# Side-chain swaps in an antibody Fv against heat shock 70 kDa protein 12A

The target was heat shock 70 kDa protein 12A from Methylococcaceae, possibly a single domain of it: MRIDSDGNMELTAEENQDLMDRLDIPESEYDDPPVEIECVGIENEVATFKATNTKTGKSVEMVFDLMDDDD

We started from this antibody Fv: VH: QVQLQQSGPRLVRPSQTLSLTCAISGDSVSKPVVVWSWIRQSPSRGLEWLGKTYYFFAWINDYAVSVKSRITVNPDTSRNQFTLQLNSVTPEDTALYYCARRSRWDRGTEIWGQGTLVTVSS VL: QSALTQPASVSGSPGQSITISCTGTSSDGVALDYVSWYQQHPDKAPKVLLYEVSKRASGVSSRFSGSKSGNTASLTISGLQAEDQADYHCSSYLNRSTIVFGGGTKLTVL

The two are predicted to dock like this:
């Protein structure tokens, strides 16, 4: 996961597919997936994000370490 | 190019509040995950990091344990600056004070202000 | 005092190499993978030389290099020059969210 200079989250194709799988999003919804992502908080330079399937309410957490080098 | 210009009084009496300002040009104080810090330097204590502020979904502050009970670092988005407030000063707070900027997206370029020598004396 | 320990002074002759050490431990909350090195000439603000142990800041000569082994980070200056005479400081994160500086090292070029 990458954060750009405007603070926007960017996922690779692999990360995005993993997120779709973890949120039980069917392939029929891949063109417009019902997903919302929000920052839950920042603690000790780790940002926690929550991704939610807006149709089912299923959610998963993702973390981003602000100290990691962002190649 | 990003530049930091410091201002504030150079003489403060014991028990008063030390207040310094760091004005920013060439960048925004609210630019995400850009860290704005205060550091001081004295002959007896060397360089001493005091605290930081940065924006990422909310304003985040962290302070050195040694000053945490007395320090506040505030961003000011309308004036594009950030301030240091250090309460209840003693002669031990006499130092050369610097502000500094470090960006997550350009970690090889760290910008420091010119320094403000503050004397705490009666 | 500081969780990062530096020698008070080092010296070398022009053309030689010198090394300045910076020692701290993870048990003290120090993150040695994030050590930065600063050069400070008299009456000037510190200037970053290296960050993340060994990465050179923009415009910094390849004569400056950094490494880490065990609980010690090191700054090495090769081909020592008169203008390298300055104070040198290391820093790193303390408990991830705060920063600590070493006590500083005065380099004298003989």
């Amino acid at each position: 996961m990458r954060i750009d200079s405007d603070g926007n989250m960017e996922l690779t194709a692999e990360e995005n597919q993993d997120l779709m799988d973890r949120l039980d999003i069917p392939e029929s919804e891949y063109d417009d997936p019902p997903v919302e992502i929000e920052c839950v908080g920042i603690e000790n330079e780790v940002a926690t994000f929550k991704a939610t399937n807006t149709k089912t309410g299923k959610s998963v957490e993702m973390v981003f370490d602000l100290m990691d080098d962002d190649d | 190019q990003v530049q930091l210009q410091q201002s504030g009084p150079r003489l403060v009496r014991p028990s008063q509040t030390l207040s310094l300002t760091c004005a920013i040009s060439g960048d925004s104080v609210s630019k995400p995950v850009v860290v704005w810090s205060w550091i001081r330097q004295s002959p007896s204590r060397g360089l001493e990091w005091l605290g930081k502020t940065y924006y990422f979904f909310a304003w985040i502050n962290d302070y050195a344990v040694s000053v945490k009970s007395r320090i506040t670092v505030n961003p000011d988005t309308s004036r594009n600056q950030f301030t240091l407030q250090l309460n209840s000063v003693t002669p031990e707070d006499t130092a050369l004070y610097y502000c500094a900027r470090r960006s997550r997206w350009d970690r090889g370029t760290e910008i420091w202000g010119q320094g403000t020598l503050v004397t705490v004396s009666s | 005092q500081s969780a990062l320990t530096q020698p008070a002074s080092v010296s070398g002759s022009p053309g030689q190499s010198i090394t300045i050490s910076c020692t701290g431990t993870s048990s003290d909350g120090v993150a040695l993978d994030y050590v930065s090195w600063y050069q400070q000439h008299p009456d000037k603000a510190p200037k970053v030389l290296l960050y993340e142990v060994s990465k050179r800041a923009s415009g910094v000569s390849s004569r400056f290099s950094g490494s880490k082994s065990g609980n010690t980070a090191s700054l090495t200056i090769s081909g020592l020059q008169a203008e390298d005479q300055a104070d040198y400081h290391c820093s790193s994160y303390l408990n991830r969210s705060t920063i600590v500086f070493g006590g500083g090292t005065k380099l004298t070029v003989l």

Every structure and binding verdict here was predicted by computer, and none was measured.

1. The first candidate swapped H:Arg107 to Leu in CDR-H3. (H: and L: mark the antibody's heavy and light chains, target residues have no prefix, and each chain is numbered sequentially.) The arginine had hydrogen-bonded to the backbone of Asp68. This candidate was expected to be a weaker binder than the start. It could not be placed reliably on the target, so we could only infer that leucine's inability to donate that bond mattered.

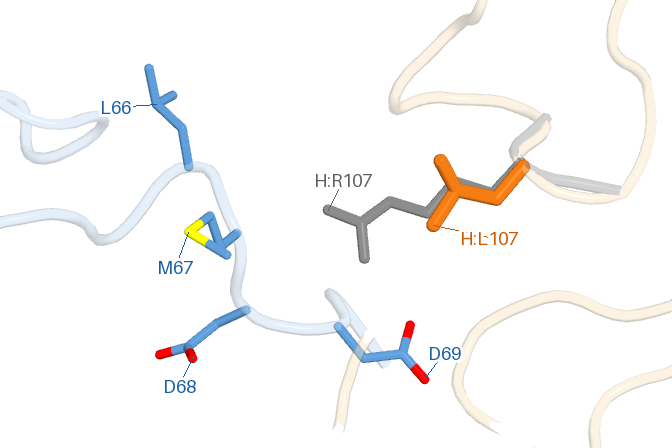
H:Arg107 (gray) to Leu (orange), overlaid on the earlier pose, with target residues Leu66 through Asp69 in blue. Each close-up shows one of several predicted models, with close polar atoms joined by dashes; some don't hold up in repeat predictions, and the text doesn't count them.

2. Next came L:Arg96 to Gln, in CDR-L3. This arginine had formed a salt bridge with Asp65, hydrogen-bonded to the Asn44 backbone, and rested against Asn44 and Met67. By the model, the candidate was less likely to bind than the start. No dependable pose emerged, though a neutral glutamine would presumably have given up the charge pairing with Asp65.

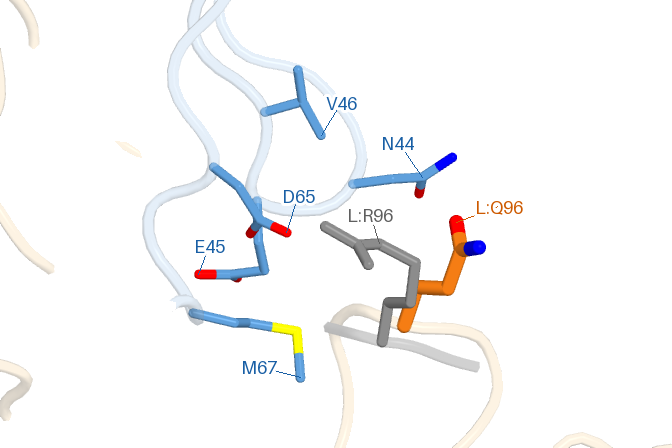
L:Arg96 to Gln, shown with Asn44, Asp65 and Met67.

3. Back in CDR-H3, H:Arg104 went to Thr. The old side chain had lain against Leu66 and hydrogen-bonded to the backbones of Leu66 and Asp68. A weaker binder was expected, and the start remained the current lead. The pose was uncertain, but threonine was probably too short to reach that stretch of backbone.

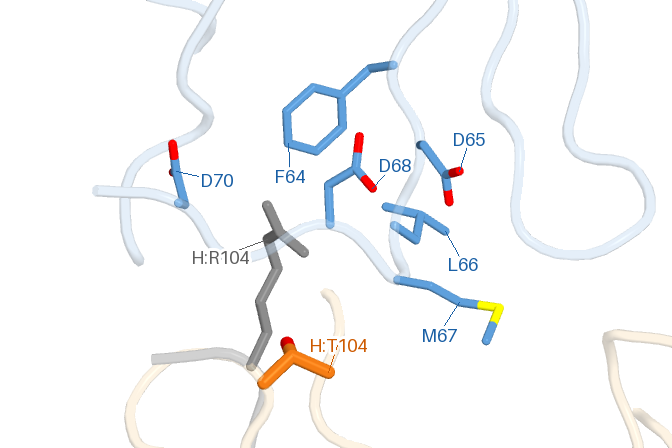
H:Arg104 to Thr, overlaid on the earlier pose near Phe64, Leu66 and Asp68.

4. In CDR-H2, the swap was H:Phe57 to Tyr, at a ring that had sat against Cys39 and Phe49 on the target's strands. The candidate was expected to be a much stronger binder and became the current lead. Tyrosine kept those contacts and added a hydrogen bond to the backbone of Gly7. Its hydroxyl likely supplied a polar anchor without sacrificing the ring's fit.

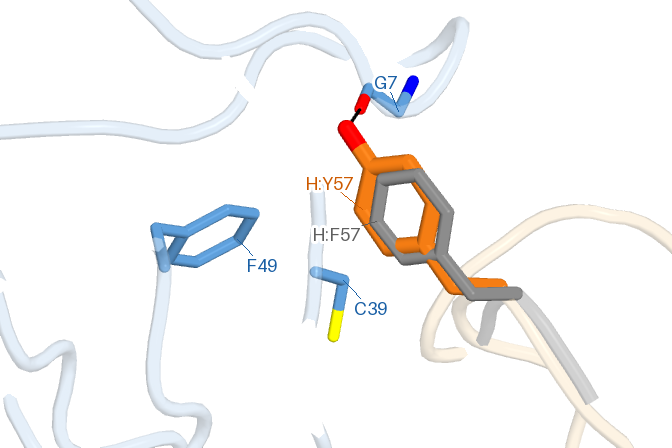
H:Phe57 to Tyr, with Gly7, Cys39 and Phe49.

5. One position along, H:Ala58 went to Met. The alanine had made no consistent contact with the target. The model rated this candidate more likely to bind, so it took over as the current lead. Methionine settled against Gly41 and Ile42, while H:Arg107 gained contact with Asp69. The longer, flexible side chain probably covered nonpolar surface beyond alanine's reach.

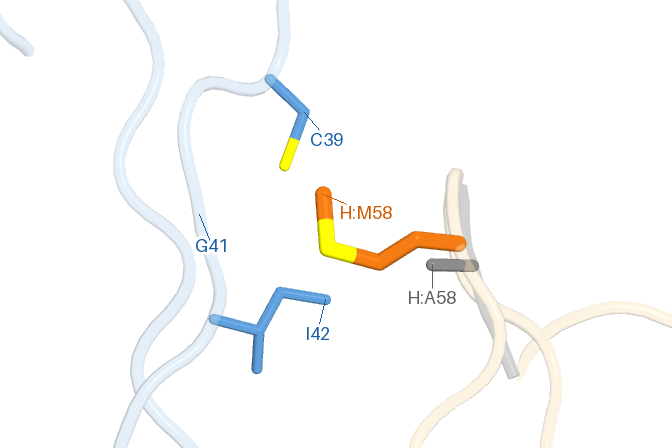
H:Ala58 to Met, beside Cys39, Gly41 and Ile42.

6. The swap of H:Val33 to Leu involved a CDR-H1 residue that had only grazed Leu66. The result was expected to be a stronger binder and became the current lead, carrying H:Tyr57 and H:Met58 with it. Leucine packed against Leu66, and nearby H:Lys31 gained a hydrogen bond to the Ser5 backbone. The extra carbon may have closed a small hydrophobic gap.

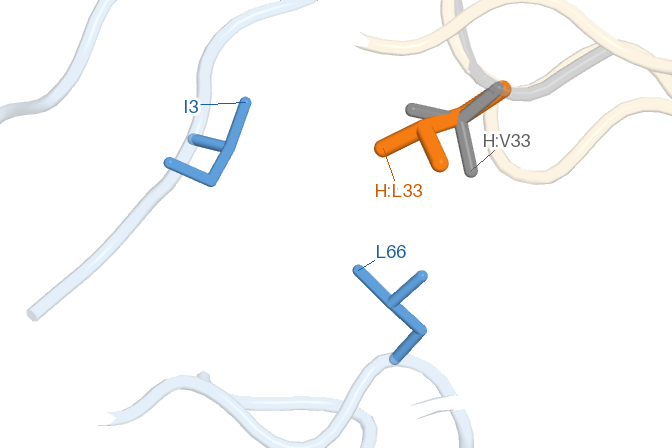
H:Val33 to Leu, with Ile3 and Leu66.

7. This candidate took H:Arg107 to Trp. In the current lead, the arginine lay against Asp69 and formed a salt bridge with it. Binding was less likely, by the model, and the swap was dropped. Tryptophan found no lasting contact, and the bond from H:Lys31 to Ser5 disappeared. Together with the leucine result, this suggested that the target's acidic tail preferred a positive, hydrogen-bonding partner to hydrophobic bulk.

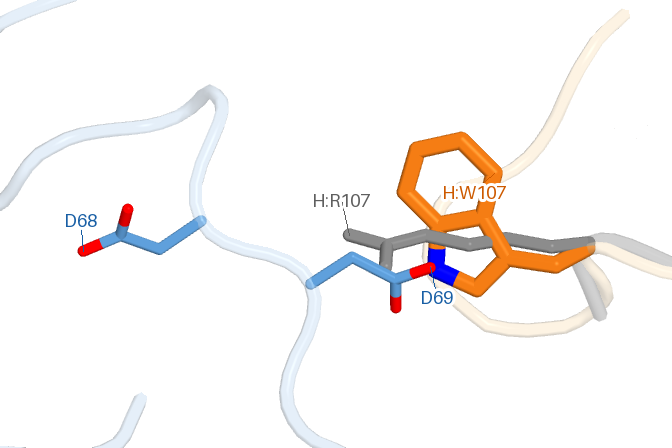
H:Arg107 to Trp, near Asp68 and Asp69.

8. Also in CDR-H3, H:Trp105 went to Gly. The indole had covered Ile3, Asp4 and Ser5, near the target's N-terminus. This candidate was expected to be a weaker binder than the current lead. Glycine had no stable hold on the target, and H:Lys31 lost its bond to Ser5. New contacts of H:Leu33 with Ile3 and H:Phe56 with Gly7 apparently could not replace the missing ring surface.

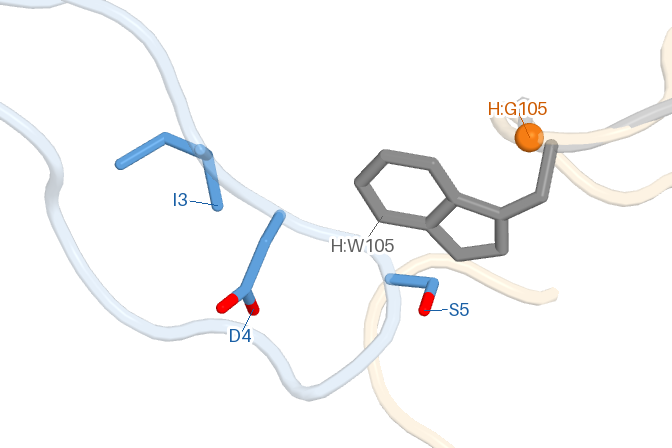
H:Trp105 to Gly, with Ile3, Asp4 and Ser5.

9. On the light chain, L:Arg96 to Thr replaced the residue that had engaged Asn44, Asp65 and Met67. The model judged the candidate far less likely to bind than the current lead. Threonine touched Asn44 and Glu45, but the salt bridge, the hydrogen bond and the Met67 contact were gone. L:Tyr34 also lost its bond to the Met67 backbone. A short, neutral side chain seemed unable to span the gap from Asn44 to Asp65.

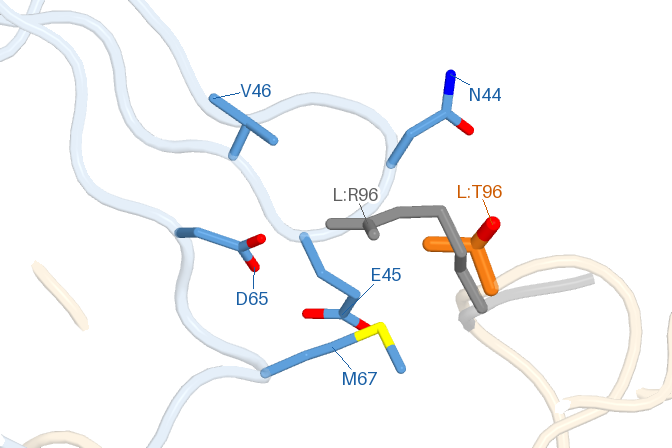
L:Arg96 to Thr, among Asn44, Glu45, Asp65 and Met67.

10. Next door, L:Asn95 went to Tyr. The asparagine had made only glancing contact with Asn44. By the model, this candidate was about as likely to bind as the current lead, which stayed in place. Tyrosine likewise just brushed Asn44, and elsewhere H:Phe56 picked up contact with Gly7. The position probably lay too far toward the rim for a larger side chain to matter.

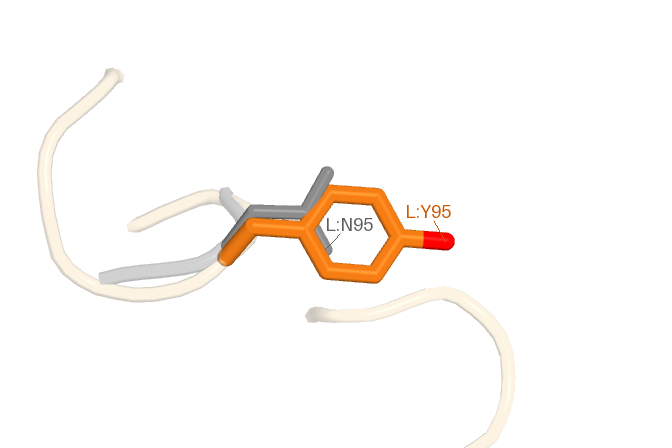
L:Asn95 to Tyr, with no target residue near enough to be drawn.

11. Then came H:Trp105 to Phe, at the ring lying over Ile3, Asp4 and Ser5. Expected binding was essentially unchanged, and the current lead kept its tryptophan. Phenylalanine covered the same residues. Around it, H:Leu33 shifted from Leu66 to Ile3, H:Phe56 traded Ala47 for Gly7, and H:Lys31 lost its bond to Ser5. Set beside glycine, this implied that the packing surface mattered more than the indole itself, and that the H:Lys31 bond was dispensable.

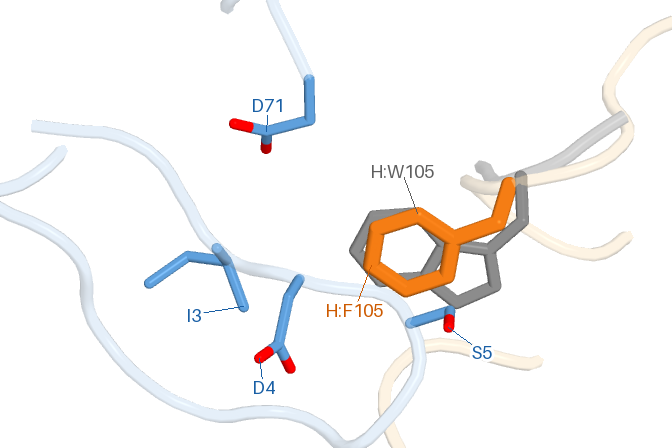
H:Trp105 to Phe, with Ile3, Asp4, Ser5 and Asp71.

12. In CDR-H2, H:Tyr54 went to His. The tyrosine had hydrogen-bonded to Glu45 and leaned on Leu66. A much weaker binder was expected, so the swap was not kept. Histidine scarcely reached either residue, and L:Tyr34 lost its bond to the Met67 backbone. Although histidine can form hydrogen bonds, it was probably too short to stand in for tyrosine's ring and hydroxyl.

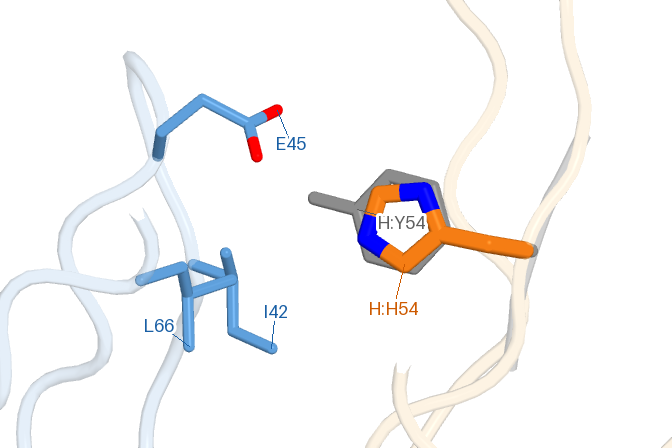
H:Tyr54 to His, alongside Ile42, Glu45 and Leu66.

13. Another candidate swapped L:Arg96 to Asn, where arginine had bonded to Asn44, paired with Asp65 and lain against Met67. It came out far less likely to bind than the current lead, by the model. Asparagine only skimmed Asn44, Glu45 and Met67, while L:Tyr34 lost its Met67 hydrogen bond and L:Ser97 its contact with Glu45. Polarity without length or charge appeared insufficient, as it had with glutamine and threonine.

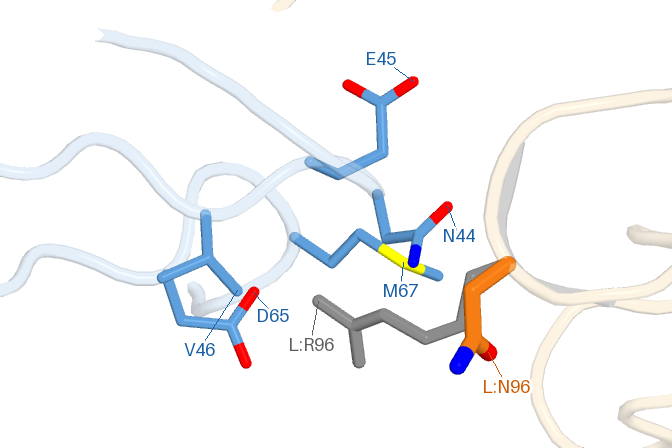
L:Arg96 to Asn, shown with Asn44, Glu45, Asp65 and Met67.

14. With L:Arg96 to Phe, an aromatic ring took the arginine's place beside Asn44, Asp65 and Met67. This candidate was expected to be a far weaker binder than the current lead. The ring made only marginal contact with Asn44, Glu45 and Met67, and the bond from H:Lys31 to Ser5 was lost. Bulk, it seemed, was no substitute for charge and hydrogen bonding in such polar surroundings.

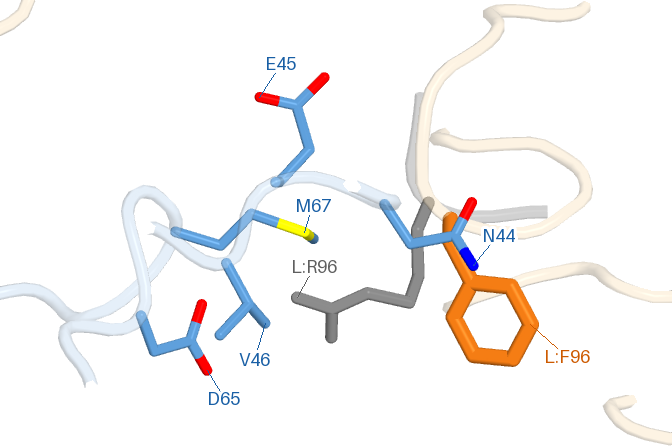
L:Arg96 to Phe, near Asn44, Glu45, Asp65 and Met67.

15. The swap of L:Arg96 to Lys put a different basic residue where arginine had met Asn44, Asp65 and Met67. The model found binding less likely, and the current lead stood. Lysine retained the Asp65 salt bridge and the Met67 contact and touched Glu45, but it neither packed against Asn44 nor bonded to its backbone. The loss was milder than with threonine, asparagine or phenylalanine, suggesting that charge did part of the job and arginine's broad guanidinium group added the link to Asn44.

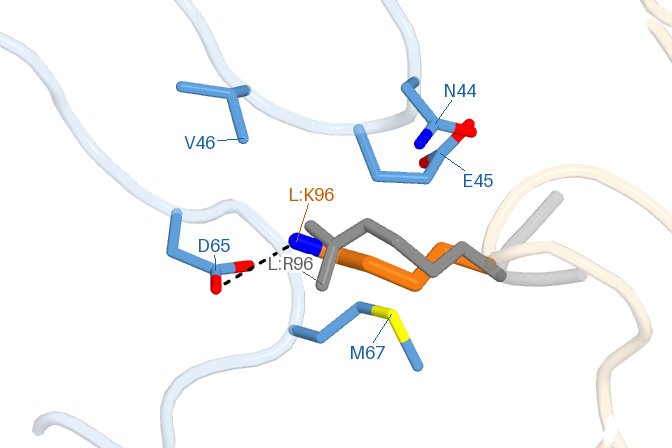
L:Arg96 to Lys, with Asn44, Glu45, Asp65 and Met67.

The best design overall was candidate 6, which combined H:Phe57 to Tyr, H:Ala58 to Met and H:Val33 to Leu. It was expected to be a much stronger binder than the start, and its interface was predicted with confidence.

Its sequence was: VH: QVQLQQSGPRLVRPSQTLSLTCAISGDSVSKPLVVWSWIRQSPSRGLEWLGKTYYFYMWINDYAVSVKSRITVNPDTSRNQFTLQLNSVTPEDTALYYCARRSRWDRGTEIWGQGTLVTVSS VL: QSALTQPASVSGSPGQSITISCTGTSSDGVALDYVSWYQQHPDKAPKVLLYEVSKRASGVSSRFSGSKSGNTASLTISGLQAEDQADYHCSSYLNRSTIVFGGGTKLTVL

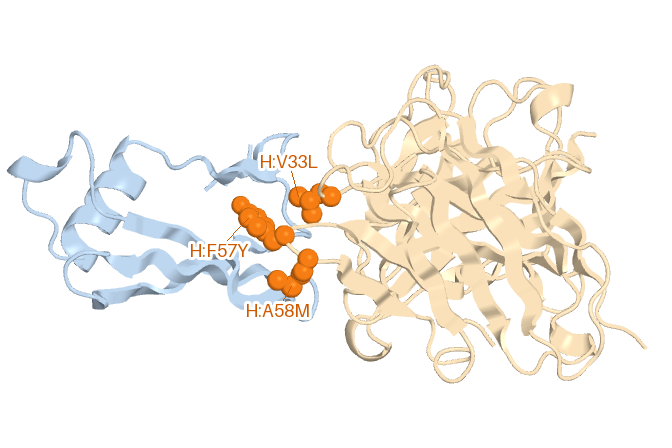
The whole final complex, with the target in pale blue, the antibody in pale orange and the side chains that differ from the start as orange spheres.

So what did this target want from a binder? On its nonpolar face, the predictions favored aromatic and hydrophobic side chains with enough reach: H:Tyr57 against Cys39 and Phe49 with a bond to Gly7, H:Met58 over Gly41 and Ile42, and H:Leu33 on Leu66. H:Phe56, never varied, sat among Ile3, Ile42, Ala47, Phe49 and Leu66. Over Ile3 to Ser5, H:Trp105 and phenylalanine served about equally.

Around the acidic residues, the predictions favored long hydrogen-bond donors, mostly positive ones: H:Tyr54 for Glu45, L:Arg96 for Asn44 and Asp65, H:Arg107 for Asp69, and H:Arg104 for the backbone of Leu66 and Asp68. They argued against shortening H:Tyr54 or H:Arg104, stripping the ring from H:Trp105, making H:Arg107 hydrophobic, or replacing L:Arg96, even with lysine.